# Editing a nanobody against a bacterial regulator

The target is a predicted transcriptional regulator from Gammaproteobacteria, or possibly one domain of it.

Target sequence: MTTARIGVMPEHMIRRRMLAIAKGAYIPEPGEPKVWYASMKAASAVFSEENMNLLRIIDEKKPETVSELAELTGRAKSNLSVTLKNLEQKSLIRMVAGKGKAKKPVAMFTDVEIVISLAFERRFEALQVA

The binder is a 122-residue nanobody with three variable loops, CDR1 to CDR3.

Starting design: QVQLVESGGGLVQAGASLRLSCAASGSGLNSINAILGWYRQAPGKQRELVAAILTIFNDPNYADSVKGRFTISRDRAKNMVYLQMNSLKPEDTAVYYCNFRASGLGSSEESWGQGTQVTVSS

Computed backbone of the complex, before any changes:
């Protein structure tokens, strides 16, 4: 069971944090959210009920192919393939080698914690990135 | 795991231009939380960030010393990152490294190329 811990804060703070890390001016602490979204709307589009339910089915049933997952979910294979590609781009799943030439999805996590924290915002606002 | 290979370095005279290329391959390039960048290191100096593209915002950022002279760009279809270096100065002499850094939901990843030498003579 793996929990993703993500943050939400204004875009300018995300930019400041990322640049400080790239310049070596900031080292994230253990447990600090590694992925940050610019709004709750952006976060909820990624961590929708539909996406989370799909991740949990993948983790529980461990389908060996996209076709097997299509059967488990009652979804058309072509629609599901598009969804899985989008989820992989968002790092919610990985597509790995399965049986033969087929690829199978592996869920990266099943649980999500969303952090909105004034303490983190103040920390990132204070970073020197110029 | 992402692999990076730089090319395009060489010896040029001050005022000249060079275009560095970075070919990226491997798994993880689809991460939505990644930084693609160019760093440089002159002998006896610390490695410094030259230019970066923040994938969330898809806009470039530059060190003050290269603003107006260098341009970072990417070709997503070819998984290429470029650094166009104009009006080169002797101070730009360094080994230039391509860097990929991704903060993933399950793990963080960083990859470096082996570097390409740029030498600017006066």

Numbering runs sequentially along each chain, without an antibody scheme. The target's site includes a helical stretch from Glu11 to Lys23, the segment from Lys34 to Tyr37, residues Gln89 to Leu92, and Phe47 and Phe109.

Binding has not been measured; every structure and outcome here comes from a predictive model. Each trial makes replacements in the current lead, the best design so far, and is compared with it.

## Trial 1: p.Ser108Val

The p.Ser108Val variant gives a gain in predicted affinity. In the binder's CDR3, Ser108 only grazes target Lys34, whereas valine rests against it. Lysine has a long hydrocarbon stem beneath its charge, which probably suits this nonpolar neighbour. The variant becomes the current lead.

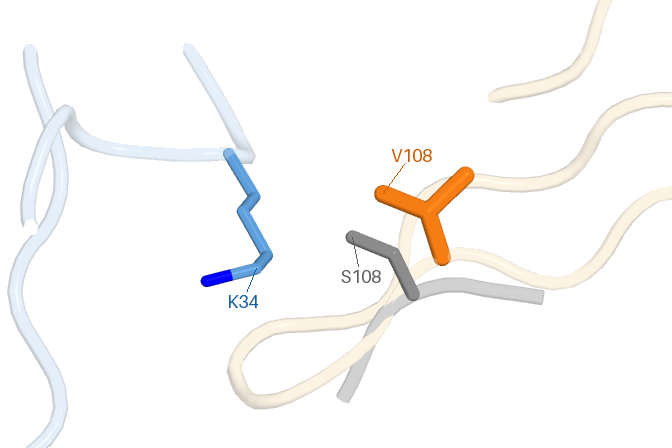
Replacement p.Ser108Val beside target Lys34, with the old side chain gray, the new one orange and target residues blue. Only one of the repeated predictions is pictured each time, with dashes for its possible hydrogen bonds; a bond that most other predictions lack is treated as absent in the text.

## Trial 2: p.Arg101Lys + p.Leu105Glu

This variant should, by prediction, bind about as well as the current lead. In CDR3, Lys101 keeps arginine's contact with target Ile21 and adds Ala22. Leu105 occupies a largely hydrophobic pocket formed by target Val35, Phe47, Ser91, Leu92 and Phe109; glutamate abandons it and hydrogen-bonds to the backbone of target Gly31. The binder shifts, and new contacts with target Arg17 and Ile21 may compensate. Neither replacement is kept.

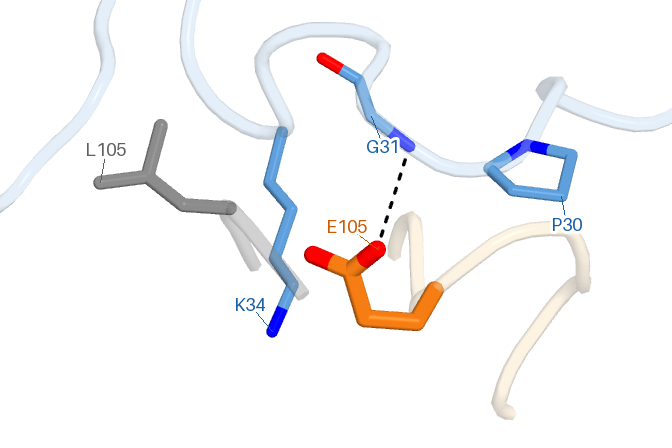
Replacement p.Leu105Glu near target Pro30, Gly31 and Lys34, with the old binder laid onto the new pose.

## Trial 3: p.Leu29Arg + p.Arg101Tyr + p.Gly104Leu

This combination is predicted to be a better binder than the current lead. Arg29 brings a CDR1 position into faint contact with target Ser91 and Arg94. Tyr101 lies against target Ile21, as arginine does, while Leu104, like glycine, only skims target Lys34, Val35 and Ser91. Binder Leu105 loses its contact with target Ser91. These small changes do not explain the gain. All three replacements are carried forward.

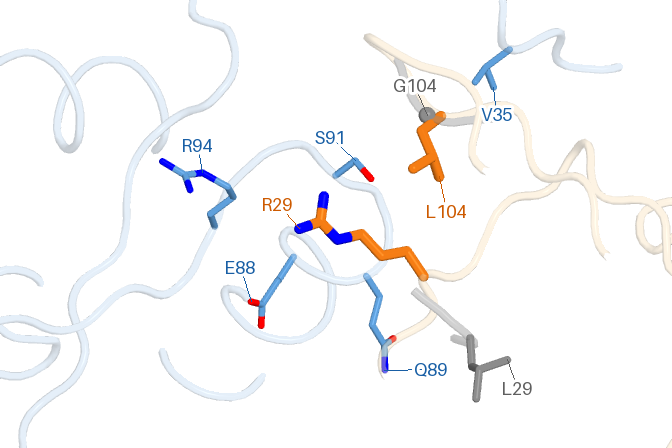
Replacements p.Gly104Leu and p.Leu29Arg near target Val35, Gln89, Ser91 and Arg94.

## Trial 4: p.Ser103Asp + p.Leu105Gly

Here predicted affinity falls sharply. Asp103, in CDR3, touches target Lys34 and Val35 but lacks serine's hydrogen bond to the Lys34 backbone. Gly105 has no side chain to fill the pocket. The binder moves, and its Ile32 leaves target Val35 and Tyr37 for Gln89 and Lys90. The emptied pocket is a plausible cause, though Asp103 may contribute. The current lead stands.

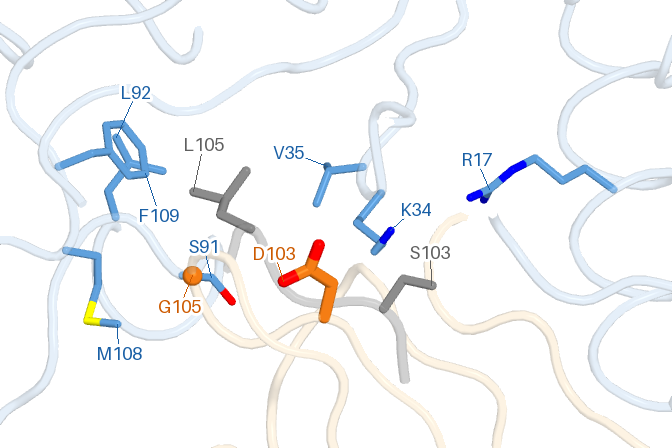
Replacements p.Leu105Gly and p.Ser103Asp near target Lys34, Val35, Leu92 and Phe109.

## Trial 5: p.Asn58Asp

The p.Asn58Asp variant is expected to bind about as tightly as the current lead. Neither residue at this CDR2 position makes lasting contact with the target, so the added charge apparently has no partner. Asn58 stays.

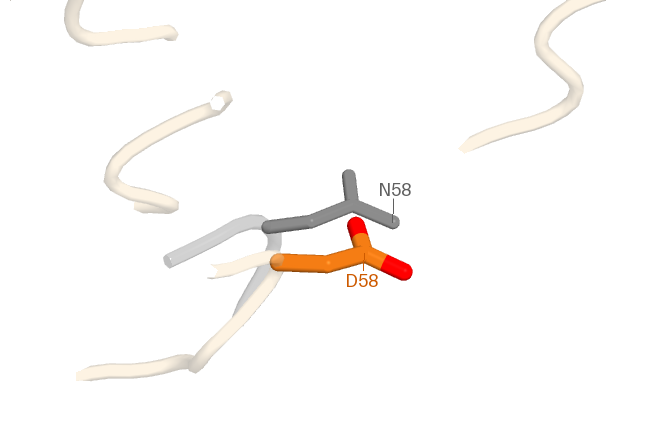
Replacement p.Asn58Asp, with no target residue close enough to draw.

## Trial 6: p.Ile32Leu + p.Ser103Phe

Against this target, the pair makes a better predicted binder than the current lead. CDR1 position 32 moves from target Val35 and Tyr37 to Gln89 and Lys90. Phe103 gives up serine's hydrogen bond but spreads across target Met18, Ile21 and Lys34.

Binder Ile56 now reaches target Met18, Leu104 meets target Ser91, and Leu105 forms a backbone hydrogen bond to that serine, while binder Asn33 loses its bond to the target's Trp36 backbone. Covering more nonpolar surface may outweigh the lost bonds. Both replacements enter the current lead, with the credit undivided.

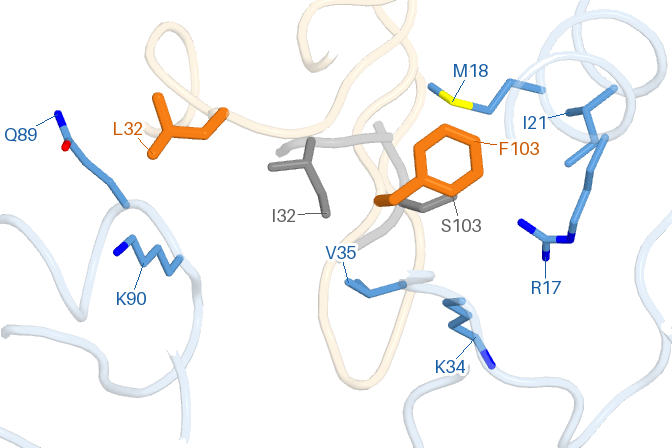
Replacements p.Ser103Phe and p.Ile32Leu near target Met18, Ile21, Lys34, Gln89 and Lys90.

## Trial 7: p.Asn33His + p.Ala34Gln + p.Phe103Asn

This set brings a loss of predicted affinity. In CDR1, His33 makes firmer contact than asparagine, lying on target Val35 and Tyr37, while Gln34, like alanine, only brushes target Met18. Asn103 keeps target Lys34 but releases Met18 and Ile21, and the binder's links to target Ser91 weaken. Lost hydrophobic coverage may be responsible. Nothing is kept.

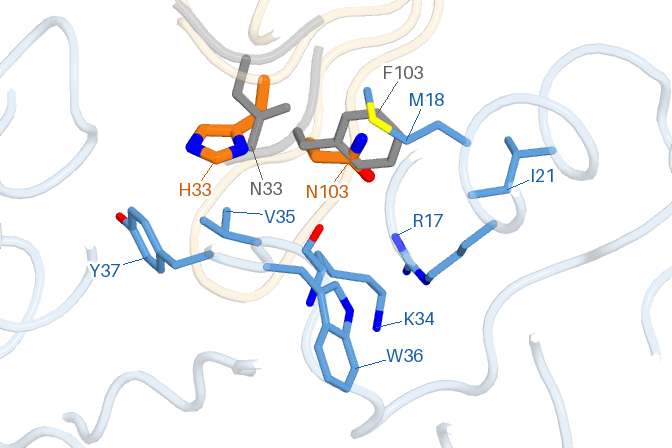
Replacements p.Phe103Asn and p.Asn33His near target Met18, Ile21, Lys34, Val35 and Tyr37.

## Trial 8: p.Leu54Asn + p.Phe103Ser + p.Gly106Asp

In the model, this variant binds about as well as the current lead. Leu54, in CDR2, covers target Arg15, Met18 and Leu19; asparagine retains only Arg15. Ser103 trades the ring's wider reach for its earlier backbone bond to target Lys34. Asp106 hovers near target Lys34 and Arg94 without forming a salt bridge.

Binder Arg29 gains a bond to the target's Gln89 backbone, and Leu32 moves to target Glu11 and Ile14, perhaps offsetting the losses. The current lead is unchanged.

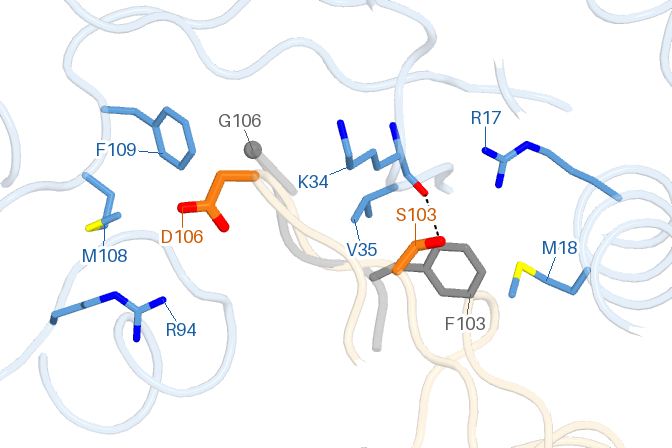
Replacements p.Phe103Ser and p.Gly106Asp near target Met18, Lys34, Arg94 and Phe109.

## Trial 9: p.Ser107Val

The p.Ser107Val variant is a far worse predicted binder than the current lead. Both side chains merely graze target Lys34, but neighbouring contacts suffer: binder Phe103 loses target Lys34, Leu104 loses target Ser91, and Leu105 loses target Phe47. Serine may support a CDR3 shape that branched valine disturbs, so the replacement that helps at 108 hurts next door. Ser107 stays.

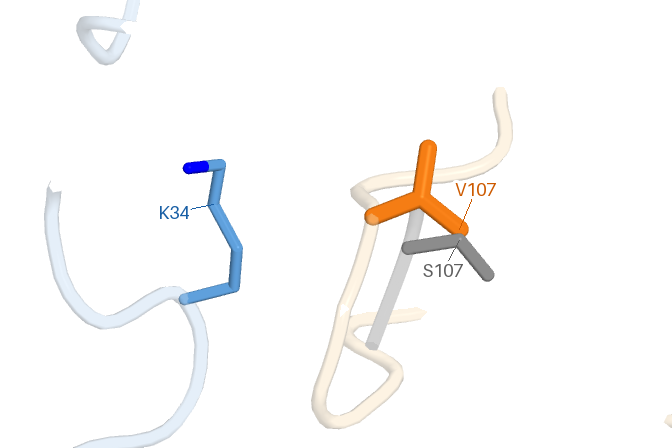
Replacement p.Ser107Val beside target Lys34.

## Trial 10: p.Asn30Ser + p.Ser31Asp + p.Phe103Tyr

These replacements produce a large drop in predicted affinity. In CDR1, Ser30 loses asparagine's slight contact with target Gln89, while Asp31 gains a salt bridge to target Lys90. Tyr103 holds target Ile21 and Lys34 but not Met18, which binder Ile56 also loses. The added hydroxyl may fit poorly here, though it is not tested alone. The salt bridge does not rescue the variant, which is dropped.

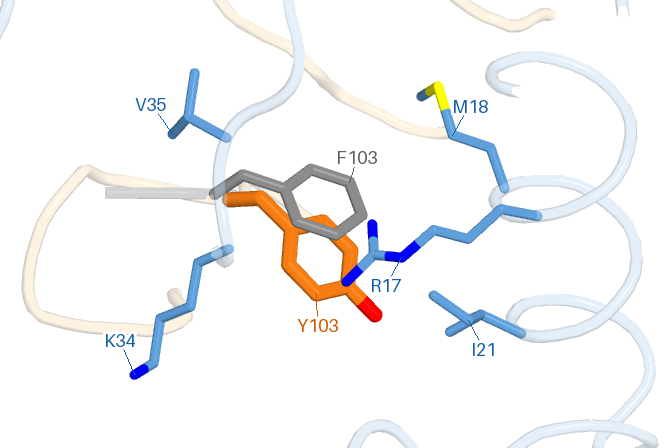
Replacement p.Phe103Tyr near target Met18, Ile21 and Lys34.

## Trial 11: p.Ala34Thr + p.Leu54Met + p.Phe103Tyr

This variant is expected to bind far less tightly than the current lead. Thr34 remains marginal to target Met18, and Met54 preserves leucine's contacts. Tyr103 keeps only target Ile21, and binder Leu32 leaves target Gln89 and Lys90. Tyrosine's presence in both this loss and the previous one makes it a suspect, without proving the case. The current lead remains.

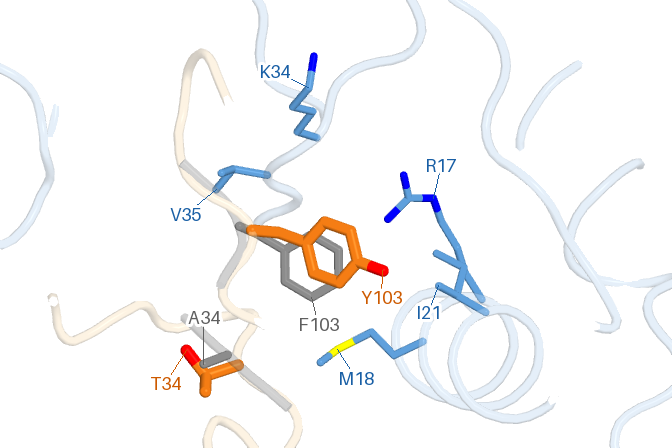
Replacements p.Phe103Tyr and p.Ala34Thr near target Met18, Ile21 and Lys34.

## Trial 12: p.Leu32Phe + p.Ile56Phe + p.Ser107Tyr

The model makes this variant a worse binder than the current lead. Phe32 exchanges leucine's packing against target Gln89 and Lys90 for a hydrogen bond between its backbone and that of Gln89. Phe56, in CDR2, loses target Met18, and Tyr107 only skims target Lys34 and Arg94. The larger rings seem to find no snug fit, and none is kept.

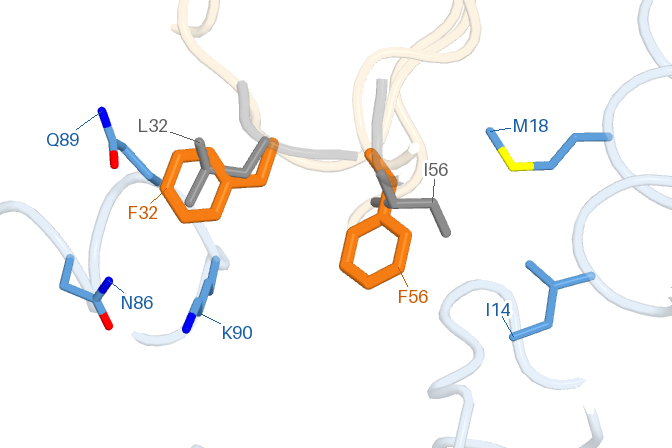
Replacements p.Leu32Phe and p.Ile56Phe near target Ile14, Met18, Gln89 and Lys90.

## Trial 13: p.Tyr101Arg + p.Leu104Pro + p.Ser107Tyr

The result is a steep loss of predicted affinity. Arg101 still touches target Ile21 and adds a bond to its backbone, and Tyr107 hydrogen-bonds to target Arg94. However, Pro104 loosens the contact with target Ser91, while binder Phe103 loses target Met18 and Leu105 loses target Phe47. Proline's rigid backbone or the loss of Ser107 could distort CDR3. The variant is discarded.

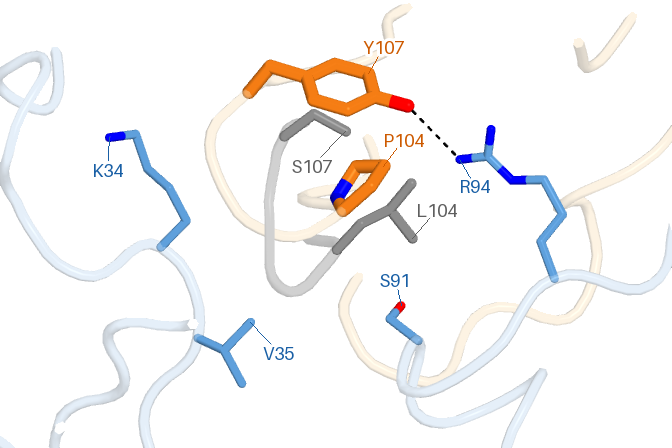
Replacements p.Leu104Pro and p.Ser107Tyr near target Lys34, Ser91 and Arg94.

## Trial 14: p.Leu32His + p.Leu54Lys + p.Leu104Ser

This variant should bind far more weakly than the current lead, according to the prediction. The model cannot place it reliably, so its contacts are unknown. Each CDR loses a leucine that touches the target, and Lys54 would bring positive charge near target Arg15. Either effect could matter. All three leucines stay.

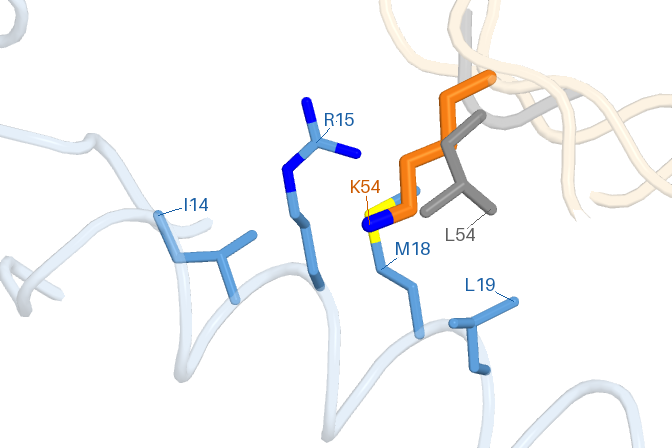
Replacement p.Leu54Lys near target Arg15, Met18 and Leu19, with the variant laid onto the earlier design's pose.

## Trial 15: p.Leu105Asn + p.Val108Tyr

Relative to the current lead, this is a much poorer predicted binder. Asn105 leaves the pocket and loses the backbone bond to target Ser91. Tyr108 gains hydrogen bonds to target Arg17 and the Lys34 backbone and reaches Pro28, but the binder shifts and its Phe103 comes off target Met18 and Ile21. These new contacts apparently fail to compensate. Neither replacement is kept.

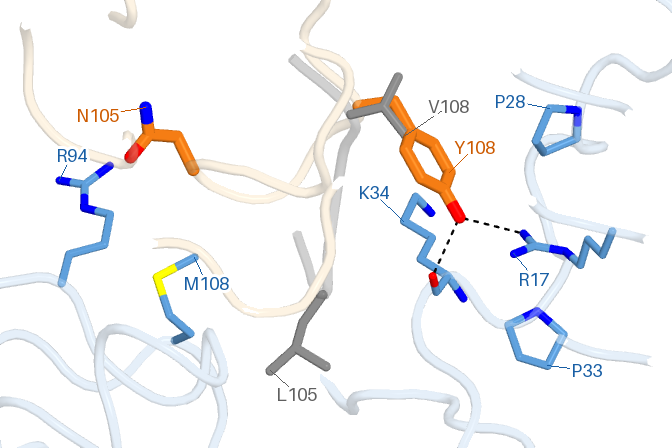
Replacements p.Leu105Asn and p.Val108Tyr near target Arg17, Pro28, Lys34 and Arg94, with the old binder laid onto the new pose.

## Trial 16: p.Tyr101Phe + p.Phe103Gly + p.Ser107Asp

Predicted affinity declines with this combination. Phe101 keeps target Ile21 and adds Pro28, but Gly103 gives up the ring's packing against target Met18, Ile21 and Lys34. Asp107, like serine, only brushes target Lys34. The missing ring or an altered loop shape may explain the loss. The current lead holds.

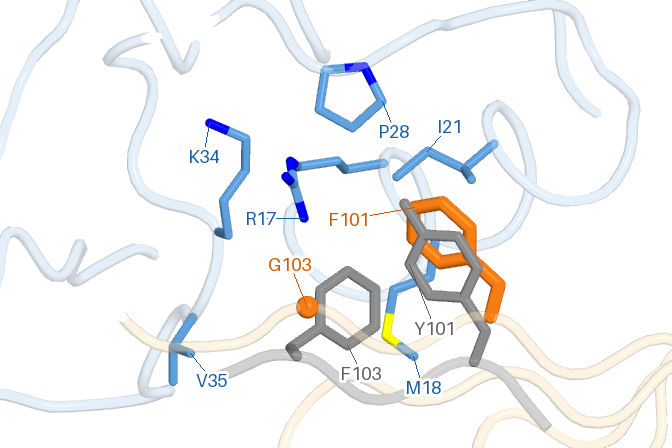
Replacements p.Phe103Gly and p.Tyr101Phe near target Met18, Ile21, Pro28 and Lys34.

## Trial 17: p.Leu54Asn

The p.Leu54Asn variant is expected to bind less tightly than the current lead. Asparagine keeps target Met18 but loses Arg15 and Leu19, suggesting that a polar amide covers this helix face less well than leucine. Its accompanying replacements in trial 8 presumably mask that cost. Leu54 stays.

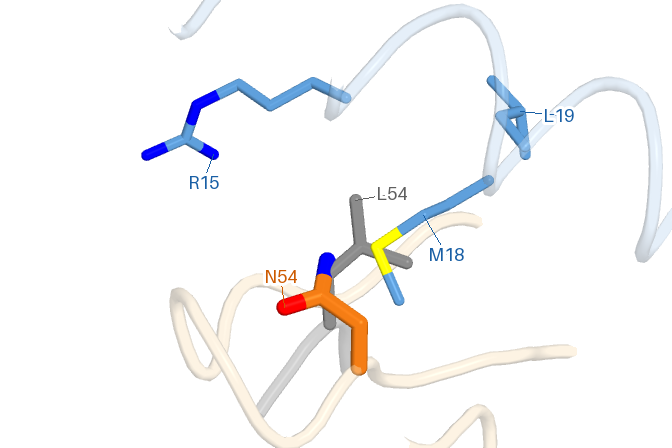
Replacement p.Leu54Asn beside target Arg15, Met18 and Leu19.

## Trial 18: p.Ile35Phe + p.Phe103Met + p.Leu104Lys

This variant is predicted to be about as good a binder as the current lead. Phe35, in CDR1, keeps isoleucine's contacts with target Met18 and Ala22. Met103 retains target Lys34 and swaps Met18 and Ile21 for Pro28, while Lys104 only grazes target Ser91. Binder Asn33 gains contact with target Val35 and a bond to the Trp36 backbone, possibly balancing the losses. Nothing is carried forward.

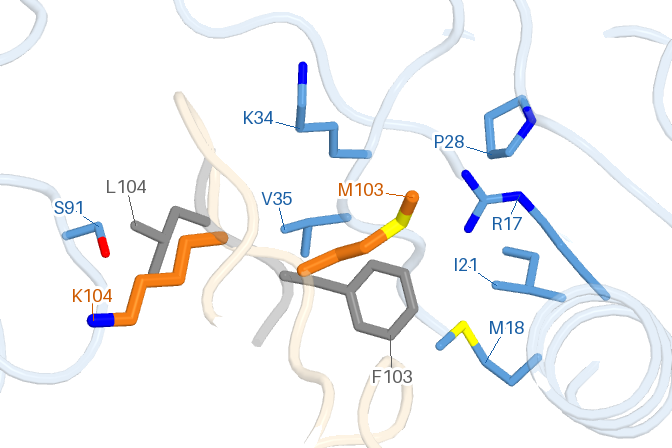
Replacements p.Phe103Met and p.Leu104Lys near target Met18, Ile21, Pro28, Lys34 and Ser91.

## What the predictions favor

The best design comes from trial 6 and carries p.Leu29Arg + p.Ile32Leu + p.Arg101Tyr + p.Ser103Phe + p.Gly104Leu + p.Ser108Val. Its predicted binding is far better than the starting design's, and its interface is modelled confidently.

Final design: QVQLVESGGGLVQAGASLRLSCAASGSGRNSLNAILGWYRQAPGKQRELVAAILTIFNDPNYADSVKGRFTISRDRAKNMVYLQMNSLKPEDTAVYYCNFYAFLLGSVEESWGQGTQVTVSS

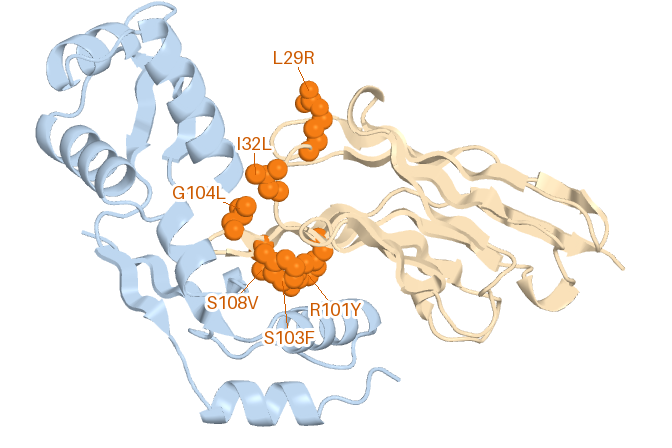
The whole final complex, with the target pale blue, the binder pale orange and side chains that differ from the start as orange spheres.

The predictions favor nonpolar coverage of the target helix around Met18, Leu19 and Ile21, supplied by binder Ile35, Leu54, Ile56, Tyr101 and Phe103. They also favor Leu105 in the pocket by target Phe47 and Phe109, Val108 against target Lys34, Leu104 beside target Ser91, and Leu32 against target Gln89 and Lys90. Only positions 54 and 108 among these have single-replacement evidence.

Several binder contacts persist from the start and remain untested. Phe57 covers target Glu11, Ile14 and Arg15, and Asp59 forms a salt bridge with that arginine. Asn61 meets target Leu19, and framework Tyr39 and Leu49 hold target Ala22 and Lys23, with Tyr39 bonding to the Ala22 backbone.

In the binder, the predictions favor keeping serine at 107 and avoiding asparagine at 54, and less certainly avoiding tyrosine at 103 and glycine or asparagine at 105. Some rearranged interfaces break even, but new hydrogen bonds or salt bridges gained at the expense of hydrophobic packing do not improve predicted affinity here.